Nanobody substitutions at a helix and strand of acylphosphatase

The surface of acylphosphatase that concerns us is formed by a helix and a neighbouring β-strand. Small helical residues leave room for a binder's side chains to approach, while the strand mixes hydrophobic and polar groups.

Target sequence: MFRIHVMVSGDVQGVWFRISTQDKANELGLTGWVKNLFSNAVEIVAEGDMDNLALLAGWLQDGPPNATVDKISIEWEEKEESEFSSFEIHR

Starting nanobody sequence: QVQLVESGGGSVQAGGSLRLSCAASGYAFSKFDMGWFRQAPGKEREGVAALNRRTGDTYYADSVKGRFTVSLDNAKNTVYLQMNSLKPEDTALYYCAAGIFTNDGSLRAKFYPYWGQGTQVTVSA

Structure prediction before any mutation:
Amino acid sequence: MFRIHVMVSGDVQGVWFRISTQDKANELGLTGWVKNLFSNAVEIVAEGDMDNLALLAGWLQDGPPNATVDKISIEWEEKEESEFSSFEIHR
Amino acid sequence: QVQLVESGGGSVQAGGSLRLSCAASGYAFSKFDMGWFRQAPGKEREGVAALNRRTGDTYYADSVKGRFTVSLDNAKNTVYLQMNSLKPEDTALYYCAAGIFTNDGSLRAKFYPYWGQGTQVTVSA
């Protein structure tokens, strides 16, 4: 299984980004979390199947309809076991 | 799912040219950035060239700048690596990769979850 660590910046706060990410992750059977950062960025950690993580990564390039994603970075790590049991929104 | 298949490798004399192709299928081709990596026997895999799909920007290792060109044909879902003025030191197994990278991470393998099987390039003196 894999983990991704994602940083998204742009007009990505106050546009339902976190709840939309949670909904997409749940649809794809992924676990992890999403949170807003002080720097007007959104940080995501997700774990699961590589192909489902790739689908989430592709969706994150655009985000929800009112978001504007200027930059995205995604680091991949192979994992033996999951750290998370659900996909949560962190404050 | 993403599948990447390289082709166009072979043997060539120093000074010659080759064009590698990477046929991509699945969701990632339209959404992912593309990179070329190489690995010579006994050496670590290194990034060679990359193309950011969102911006169209291209990136090259210093050792290949001015000699190699990465390009994209959206109609054929294919990424190319044009290799000119080949040197024996360019001999390696060449891999196509798909991922999402930052500007300064374009040649770092950790940003690329998907990899082809590789195509051999051999440059003789």
């Amino acid at each position: 299984m894999f983990r991704i660590h994602v940083m998204v910046s742009g007009d990505v706060q106050g546009v339902w980004f976190r709840i939309s990410t949670q909904d997409k992750a749940n649809e794809l059977g992924l676990t992890g979390w999403v949170k807003n950062l002080f720097s007007n960025a959104v940080e995501i950690v997700a774990e699961g199947d590589m192909d489902n993580l790739a689908l989430l990564a592709g969706w994150l390039q655009d985000g929800p309809p009112n978001a504007t994603v200027d930059k995205i970075s995604i680091e991949w790590e192979e994992k033996e076991e999951s750290e998370f049991s659900s996909f949560e929104i962190h404050r | 799912q993403v599948q990447l298949v390289e082709s166009g490798g072979g043997s060539v004399q120093a000074g010659g040219s080759l064009r590698l192709s990477c046929a991509a299928s699945g969701y990632a081709f339209s959404k992912f950035d593309m990179g070329w990596f190489r690995q010579a026997p006994g050496k670590e895999r290194e990034g060679v060239a990359a193309l950011n799909r969102r911006t169209g920007d291209t990136y090259y290792a210093d050792s290949v700048k001015g000699r190699f060109t990465v390009s994209l044909d959206n109609a054929k879902n294919t990424v190319y690596l044009q290799m000119n003025s080949l040197k024996p030191e360019d001999t390696a197994l060449y891999y196509c990769a798909a991922g999402i990278f930052t500007n300064d991470g374009s040649l770092r393998a950790k940003f690329y979850p998907y990899w082809g099987q590789g195509t051999q390039v051999t440059v003789s003196a």

The target's helix presents M50, D51, A54, A57, G58, Q61 and D62, and its strand contributes V69 through W76. The nanobody's 125 residues are numbered sequentially, without an antibody scheme. All structures here are computed, and every verdict on binding is a prediction from the modelled interface rather than a measurement. Each variant is built on the baseline, the best design so far. Initially that is the starting nanobody, which cannot be placed on the target with confidence.

1. Y27R/F32Y versus the baseline: weaker predicted binding. Both substitutions lie in CDR1, where one trades a ring for a positive charge and the other adds a hydroxyl. Neither design has a reliable placement, so there are no contacts to explain the loss, and the pair is dropped.

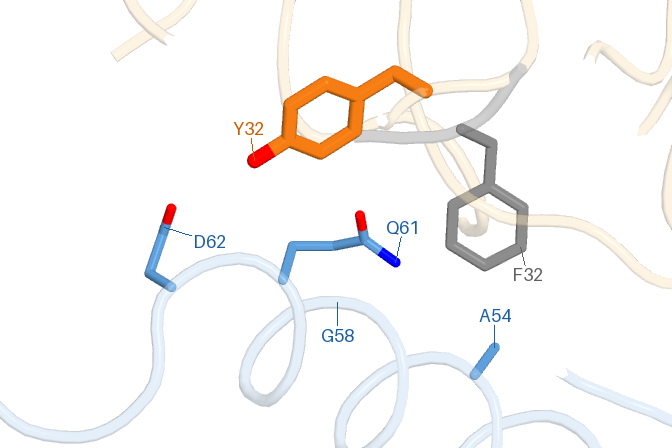
F32Y, with the old side chain in gray, the new one in orange, and target residues A54, G58, Q61 and D62 in blue. These views use one predicted model apiece and draw its polar contacts as dashes; the text follows the consensus of the predictions, so the two can differ.

2. As far as predicted binding goes, K31S/P113I is detrimental. It removes a positive charge from CDR1 and replaces a backbone-restricting proline in CDR3 with a branched hydrophobic residue. The complex remains uncertain and the two effects cannot be separated. The starting design stays.

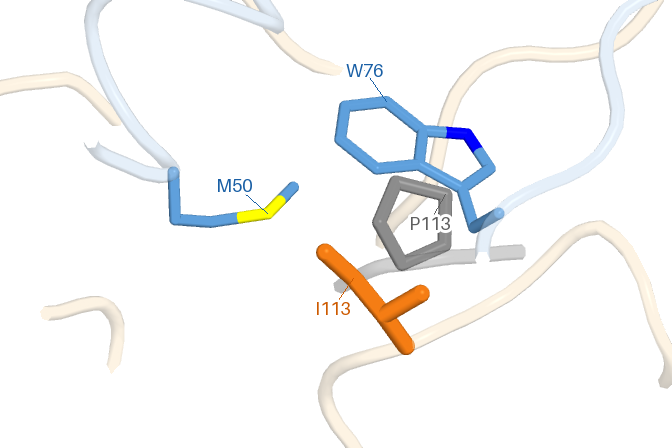
P113I shown with target residues M50 and W76.

3. Adding F111W to the binder should make binding weaker. This CDR3 side chain stays aromatic but grows into a two-ring indole. With no trustworthy arrangement before or after, we cannot tell what the extra bulk meets, and F111 is retained.

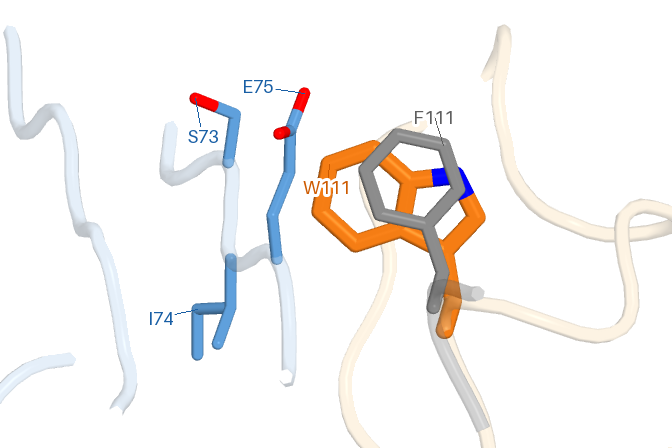
F111W shown with target residues S73, I74 and E75.

4. Compared with the baseline, the binder carrying Y114F shows essentially no change in predicted affinity. This variant does take up a defined position, with its CDR3 ring, now lacking a hydroxyl, against M50 and A54 of the target helix. That brings no clear advantage, so the baseline keeps Y114.

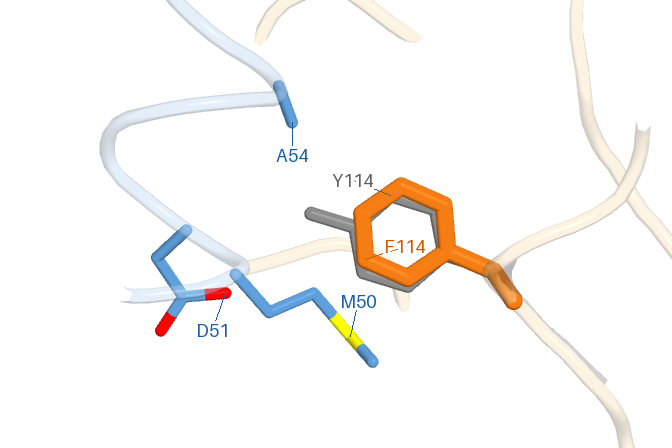
Y114F shown with target residues M50, D51 and A54.

5. Swapped into the baseline, I100D is predicted to impair binding. A hydrophobic CDR3 side chain becomes a short carboxylate, which is generally costly to bury. Neither model is dependable enough to show whether that is the cause, and I100 stays.

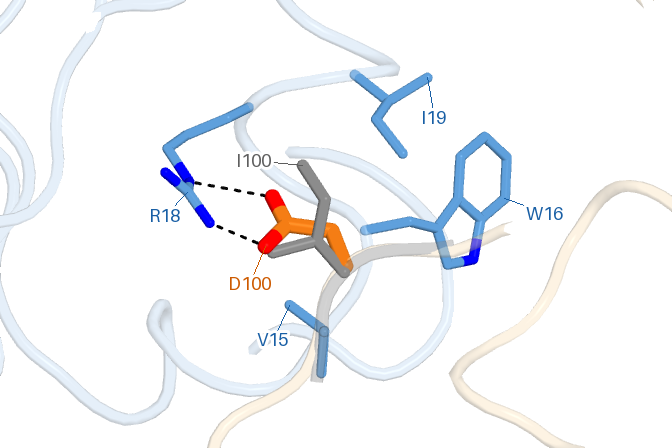
I100D, with the old binder laid onto the new pose, shown with target residues V15, W16, R18 and I19.

6. F32W versus the baseline: far stronger predicted binding. The nanobody now has a well-defined position, with W32 of CDR1 resting on the target's A54. Alanine leaves space above a helix, and the broad indole plausibly covers it better than a phenyl ring does. In this arrangement CDR3 lies along the target strand, making backbone hydrogen bonds to I74 and W76. F32W is carried forward in the new baseline.

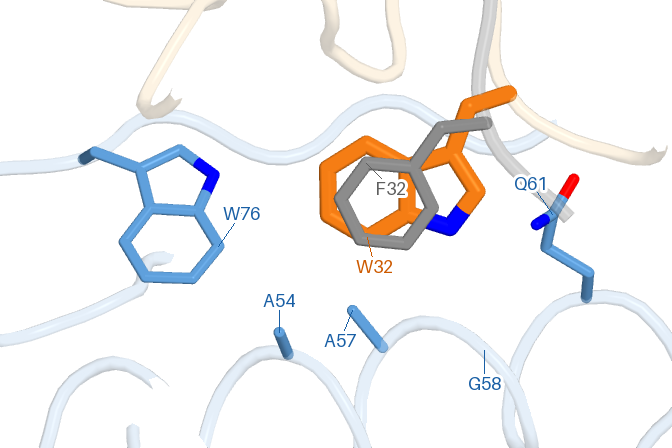
F32W shown with target residues A54, A57, G58, Q61 and W76.

7. For binding to the target, I100V/F111W is predicted to be severely detrimental. In the baseline, binder I100 sits between helix and strand, touching target A57, Q61, I72 and I74 and pairing its backbone with that of I74. Binder F111 lies over target S73, I74 and E75. With one side chain shortened and the other enlarged, the nanobody can no longer be placed reliably. F111W was unfavorable alone, but valine may share the blame. Neither is kept.

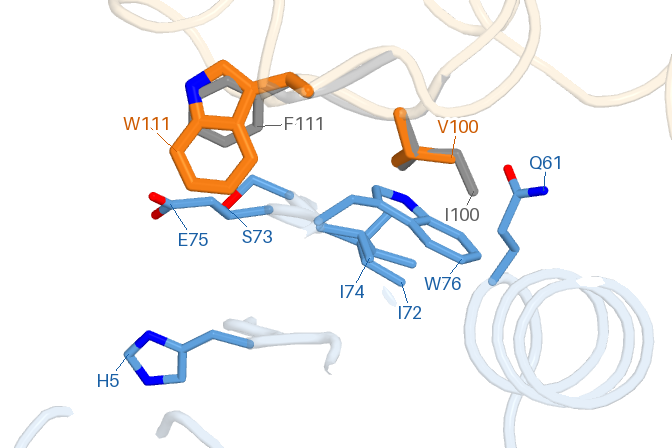
I100V/F111W, laid onto the earlier design's pose, shown with target residues H5, Q61 and I72 through W76.

8. Adding P113M/Y114F should weaken binding. Binder P113 touches only the target's W76, whereas methionine also reaches I4, M50, L53 and A54. At binder position 114, the ring stays against target M50 and A54 but loses its hydrogen bond to D51. A wider spread of contacts evidently need not help. The cost could lie in accommodating methionine or in losing the bond, and the baseline is unchanged.

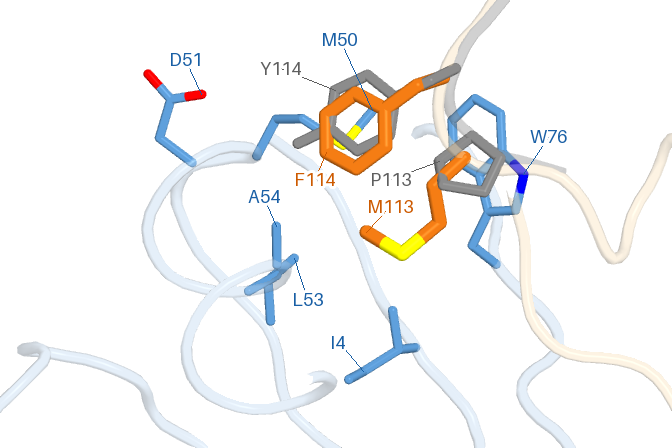
P113M/Y114F shown with target residues I4, M50, D51, L53, A54 and W76.

9. Relative to the baseline, the binder carrying I100F/K110P shows a loss of predicted affinity. Binder F100 still meets target A57, Q61 and I74, but gives up the contact with I72 and the backbone bond to I74. Further along CDR3, proline preserves K110's contact with target E75 and its backbone bond to W76, but cannot form the salt bridge to E75. Either change could loosen the hold on the strand, and both are discarded.

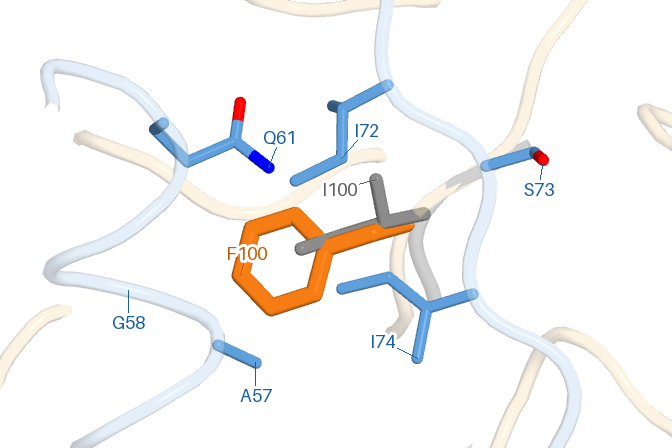
I100F shown with target residues A57, G58, Q61, I72, S73 and I74.

10. Introduced into the baseline, R54K does not appreciably alter predicted binding. This CDR2 arginine donates hydrogen bonds to the target backbone at Q61 and V69. Lysine keeps only the bond to Q61, which suggests that a long, positively charged donor can serve without reaching both. The baseline retains R54.

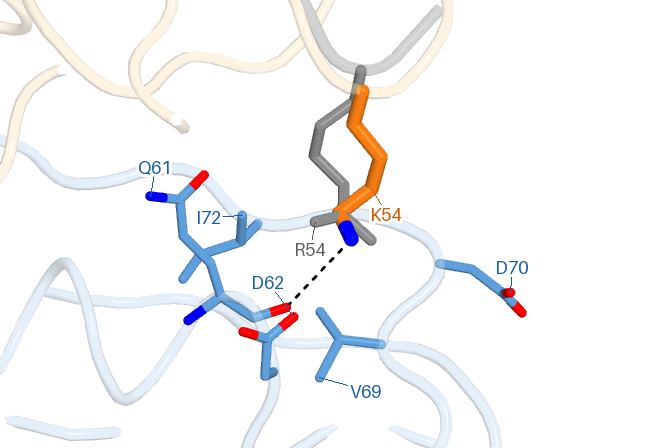
R54K shown with target residues Q61, D62, V69, D70 and I72.

11. I100Y versus the baseline: far weaker predicted binding. Isoleucine fits between the target's helix and strand while its backbone bonds to I74, but with tyrosine no convincing complex emerges. A rigid ring with a polar tip probably suits that space poorly, which agrees with the contacts lost by phenylalanine in variant 9. The substitution is dropped.

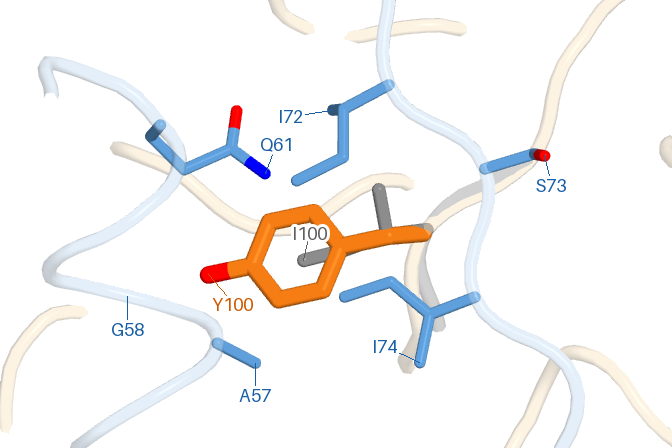
I100Y shown with target residues A57, G58, Q61, I72, S73 and I74.

12. In terms of predicted binding, I100M/P113G is beneficial. Binder M100 preserves the contacts with target A57, Q61, I72 and I74, including the backbone bond. G113 only grazes target M50 and W76. Elsewhere, binder W32 now reaches W76, while binder T102 loses contact with target S73. A flexible methionine and a minimal glycine may let the loops settle differently, though neither can be credited alone. Both enter the baseline.

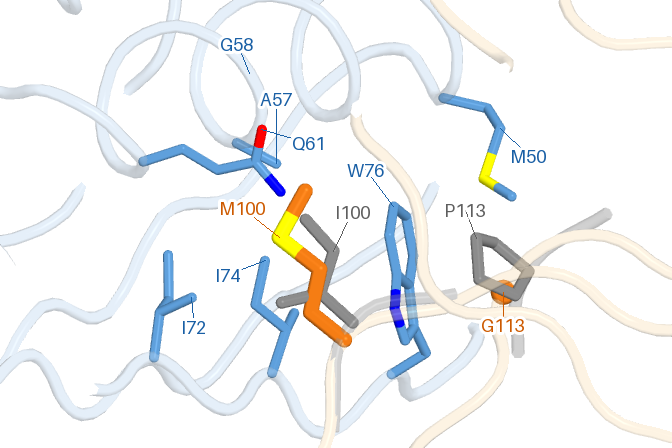
I100M/P113G shown with target residues M50, A57, Q61, I72, I74 and W76.

13. Putting F101T into the binder should make binding weaker. Both the old and new CDR3 residues merely brush the target's I72 and S73, so direct contacts do not explain the result. The ring might help to support the loop's shape, and F101 stays.

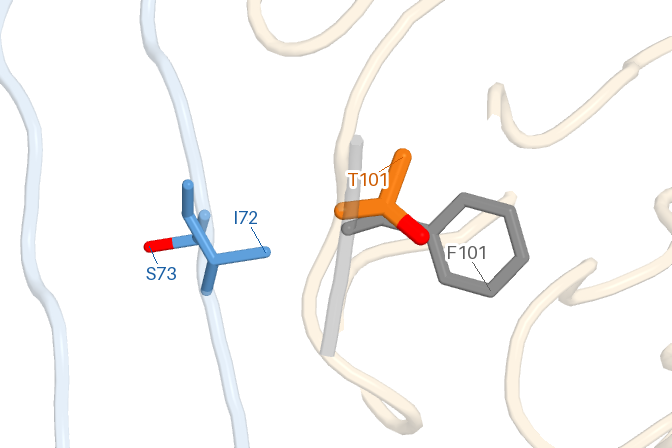
F101T shown with target residues I72 and S73.

14. Against the baseline, the binder carrying Y27S/F111W shows a large loss of predicted affinity. Binder Y27 had leaned on target L55, and F111 on S73, I74 and E75, but the variant has no dependable placement. Every variant containing W111 has fared poorly, which makes the indole suspect, although removing the CDR1 ring may also matter. The pair is set aside.

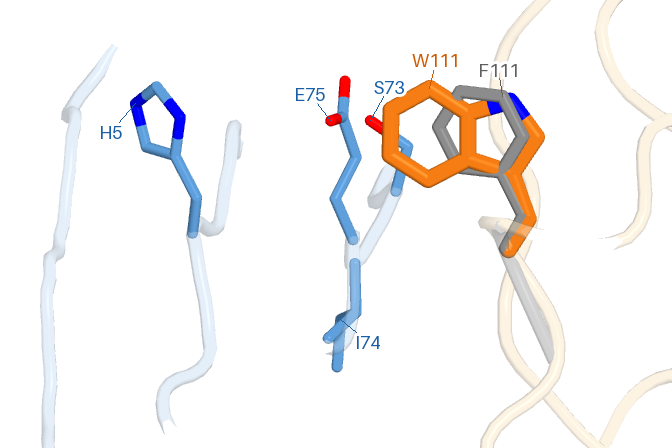
F111W, with the variant laid onto the earlier design's pose, shown with target residues H5, S73, I74 and E75.

15. Swapped into the baseline, F111L is expected to impair binding. Leucine keeps contact with target E75 but no longer covers S73 and I74. A new salt bridge from binder R108 to E75 apparently does not compensate. Together with the tryptophan results, this suggests that the strand suits a flat ring of phenylalanine's size, and F111 remains.

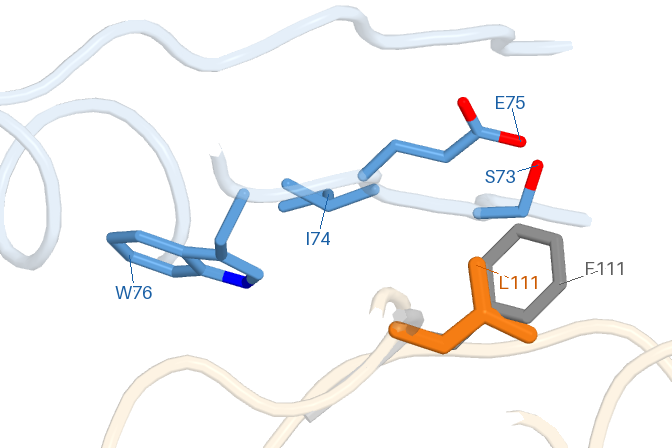
F111L shown with target residues S73, I74, E75 and W76.

16. Y114F versus the present baseline: stronger predicted binding. The ring gives up its hydrogen bond to target D51, keeps M50 and A54, and gains W76. The same substitution was neutral in the starting design and part of a losing pair with P113M, and it reached W76 in neither. Perhaps the current surroundings, including the adjacent G113, let the ring settle further onto this hydrophobic patch. Y114F joins the baseline.

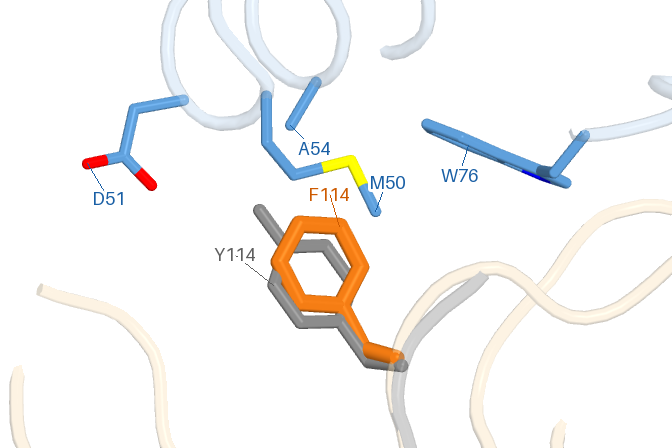
Y114F shown with target residues M50, D51, A54 and W76.

17. As far as modelled binding goes, R54F is strongly detrimental. Phenylalanine rests against target Q61, but its side chain cannot donate the hydrogen bonds that arginine makes to the backbone of Q61 and V69. Nonpolar bulk seems a poor substitute at this polar site, so R54 is kept.

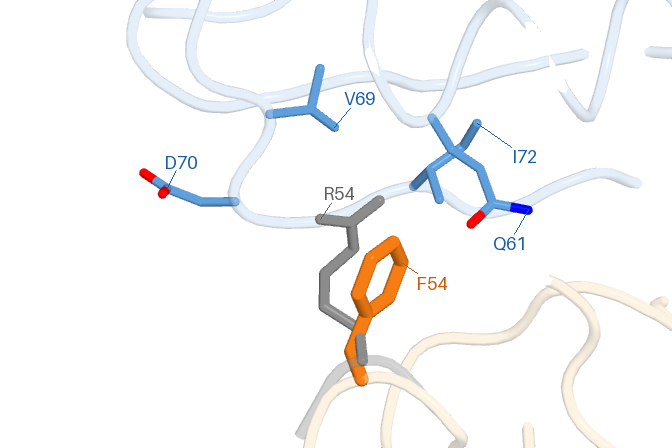
R54F shown with target residues Q61, V69, D70 and I72.

18. Adding R54G to the binder should make binding much weaker. The bonds to target Q61 and V69 disappear, and glycine makes no lasting contact in their place. Since lysine is tolerated while both a ring and the absence of a side chain are costly, the likely requirement is a long, positively charged donor. The baseline stands.

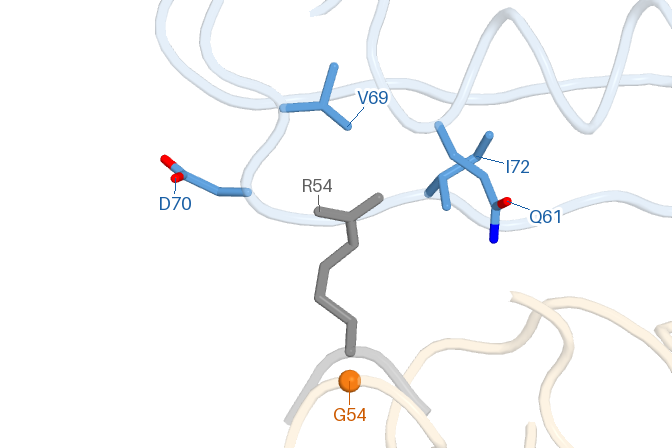
R54G shown with target residues Q61, V69, D70 and I72.

The best design is variant 16, which carries F32W/I100M/P113G/Y114F. Its modelled interface is confident, and it is predicted to bind far better than the starting nanobody.

Final sequence: QVQLVESGGGSVQAGGSLRLSCAASGYAFSKWDMGWFRQAPGKEREGVAALNRRTGDTYYADSVKGRFTVSLDNAKNTVYLQMNSLKPEDTALYYCAAGMFTNDGSLRAKFYGFWGQGTQVTVSA

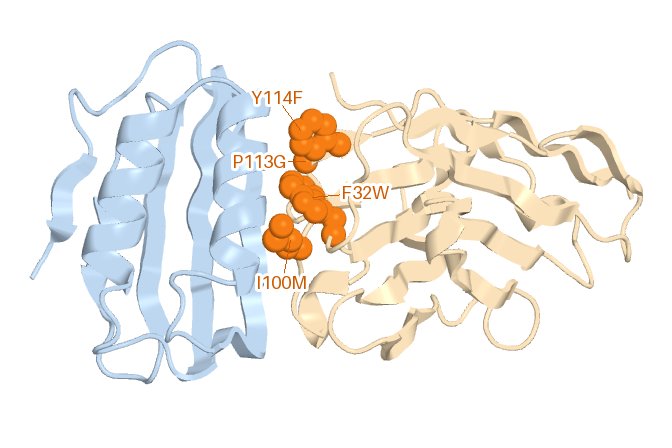
The final complex, with the target in pale blue, the binder in pale orange and the side chains changed by F32W/I100M/P113G/Y114F as orange spheres.

The predictions favor a binder that covers the target's hydrophobic patch of M50, A54, A57 and W76 with aromatic rings. Tryptophan at binder position 32 gives the clearest single gain. Phenylalanine at 114 helps in the design that already has W32, M100 and G113, so a neutral substitution can deserve another try once its surroundings change. Between helix and strand, binder position 100 appears to need a hydrophobic, nonaromatic side chain, methionine or isoleucine, that preserves the backbone bond to target I74. Over the strand, position 111 does best with phenylalanine.

Around this core, the models favor arginine or lysine at binder position 54, donating to the target backbone. Binder K31 and K110 form salt bridges with target D62 and E75, respectively, and seem worth keeping, although neither was changed alone. The predictions argue against tyrosine or aspartate at binder position 100, leucine or tryptophan at 111, threonine at 101, and removing the charged hydrogen-bond donor at 54.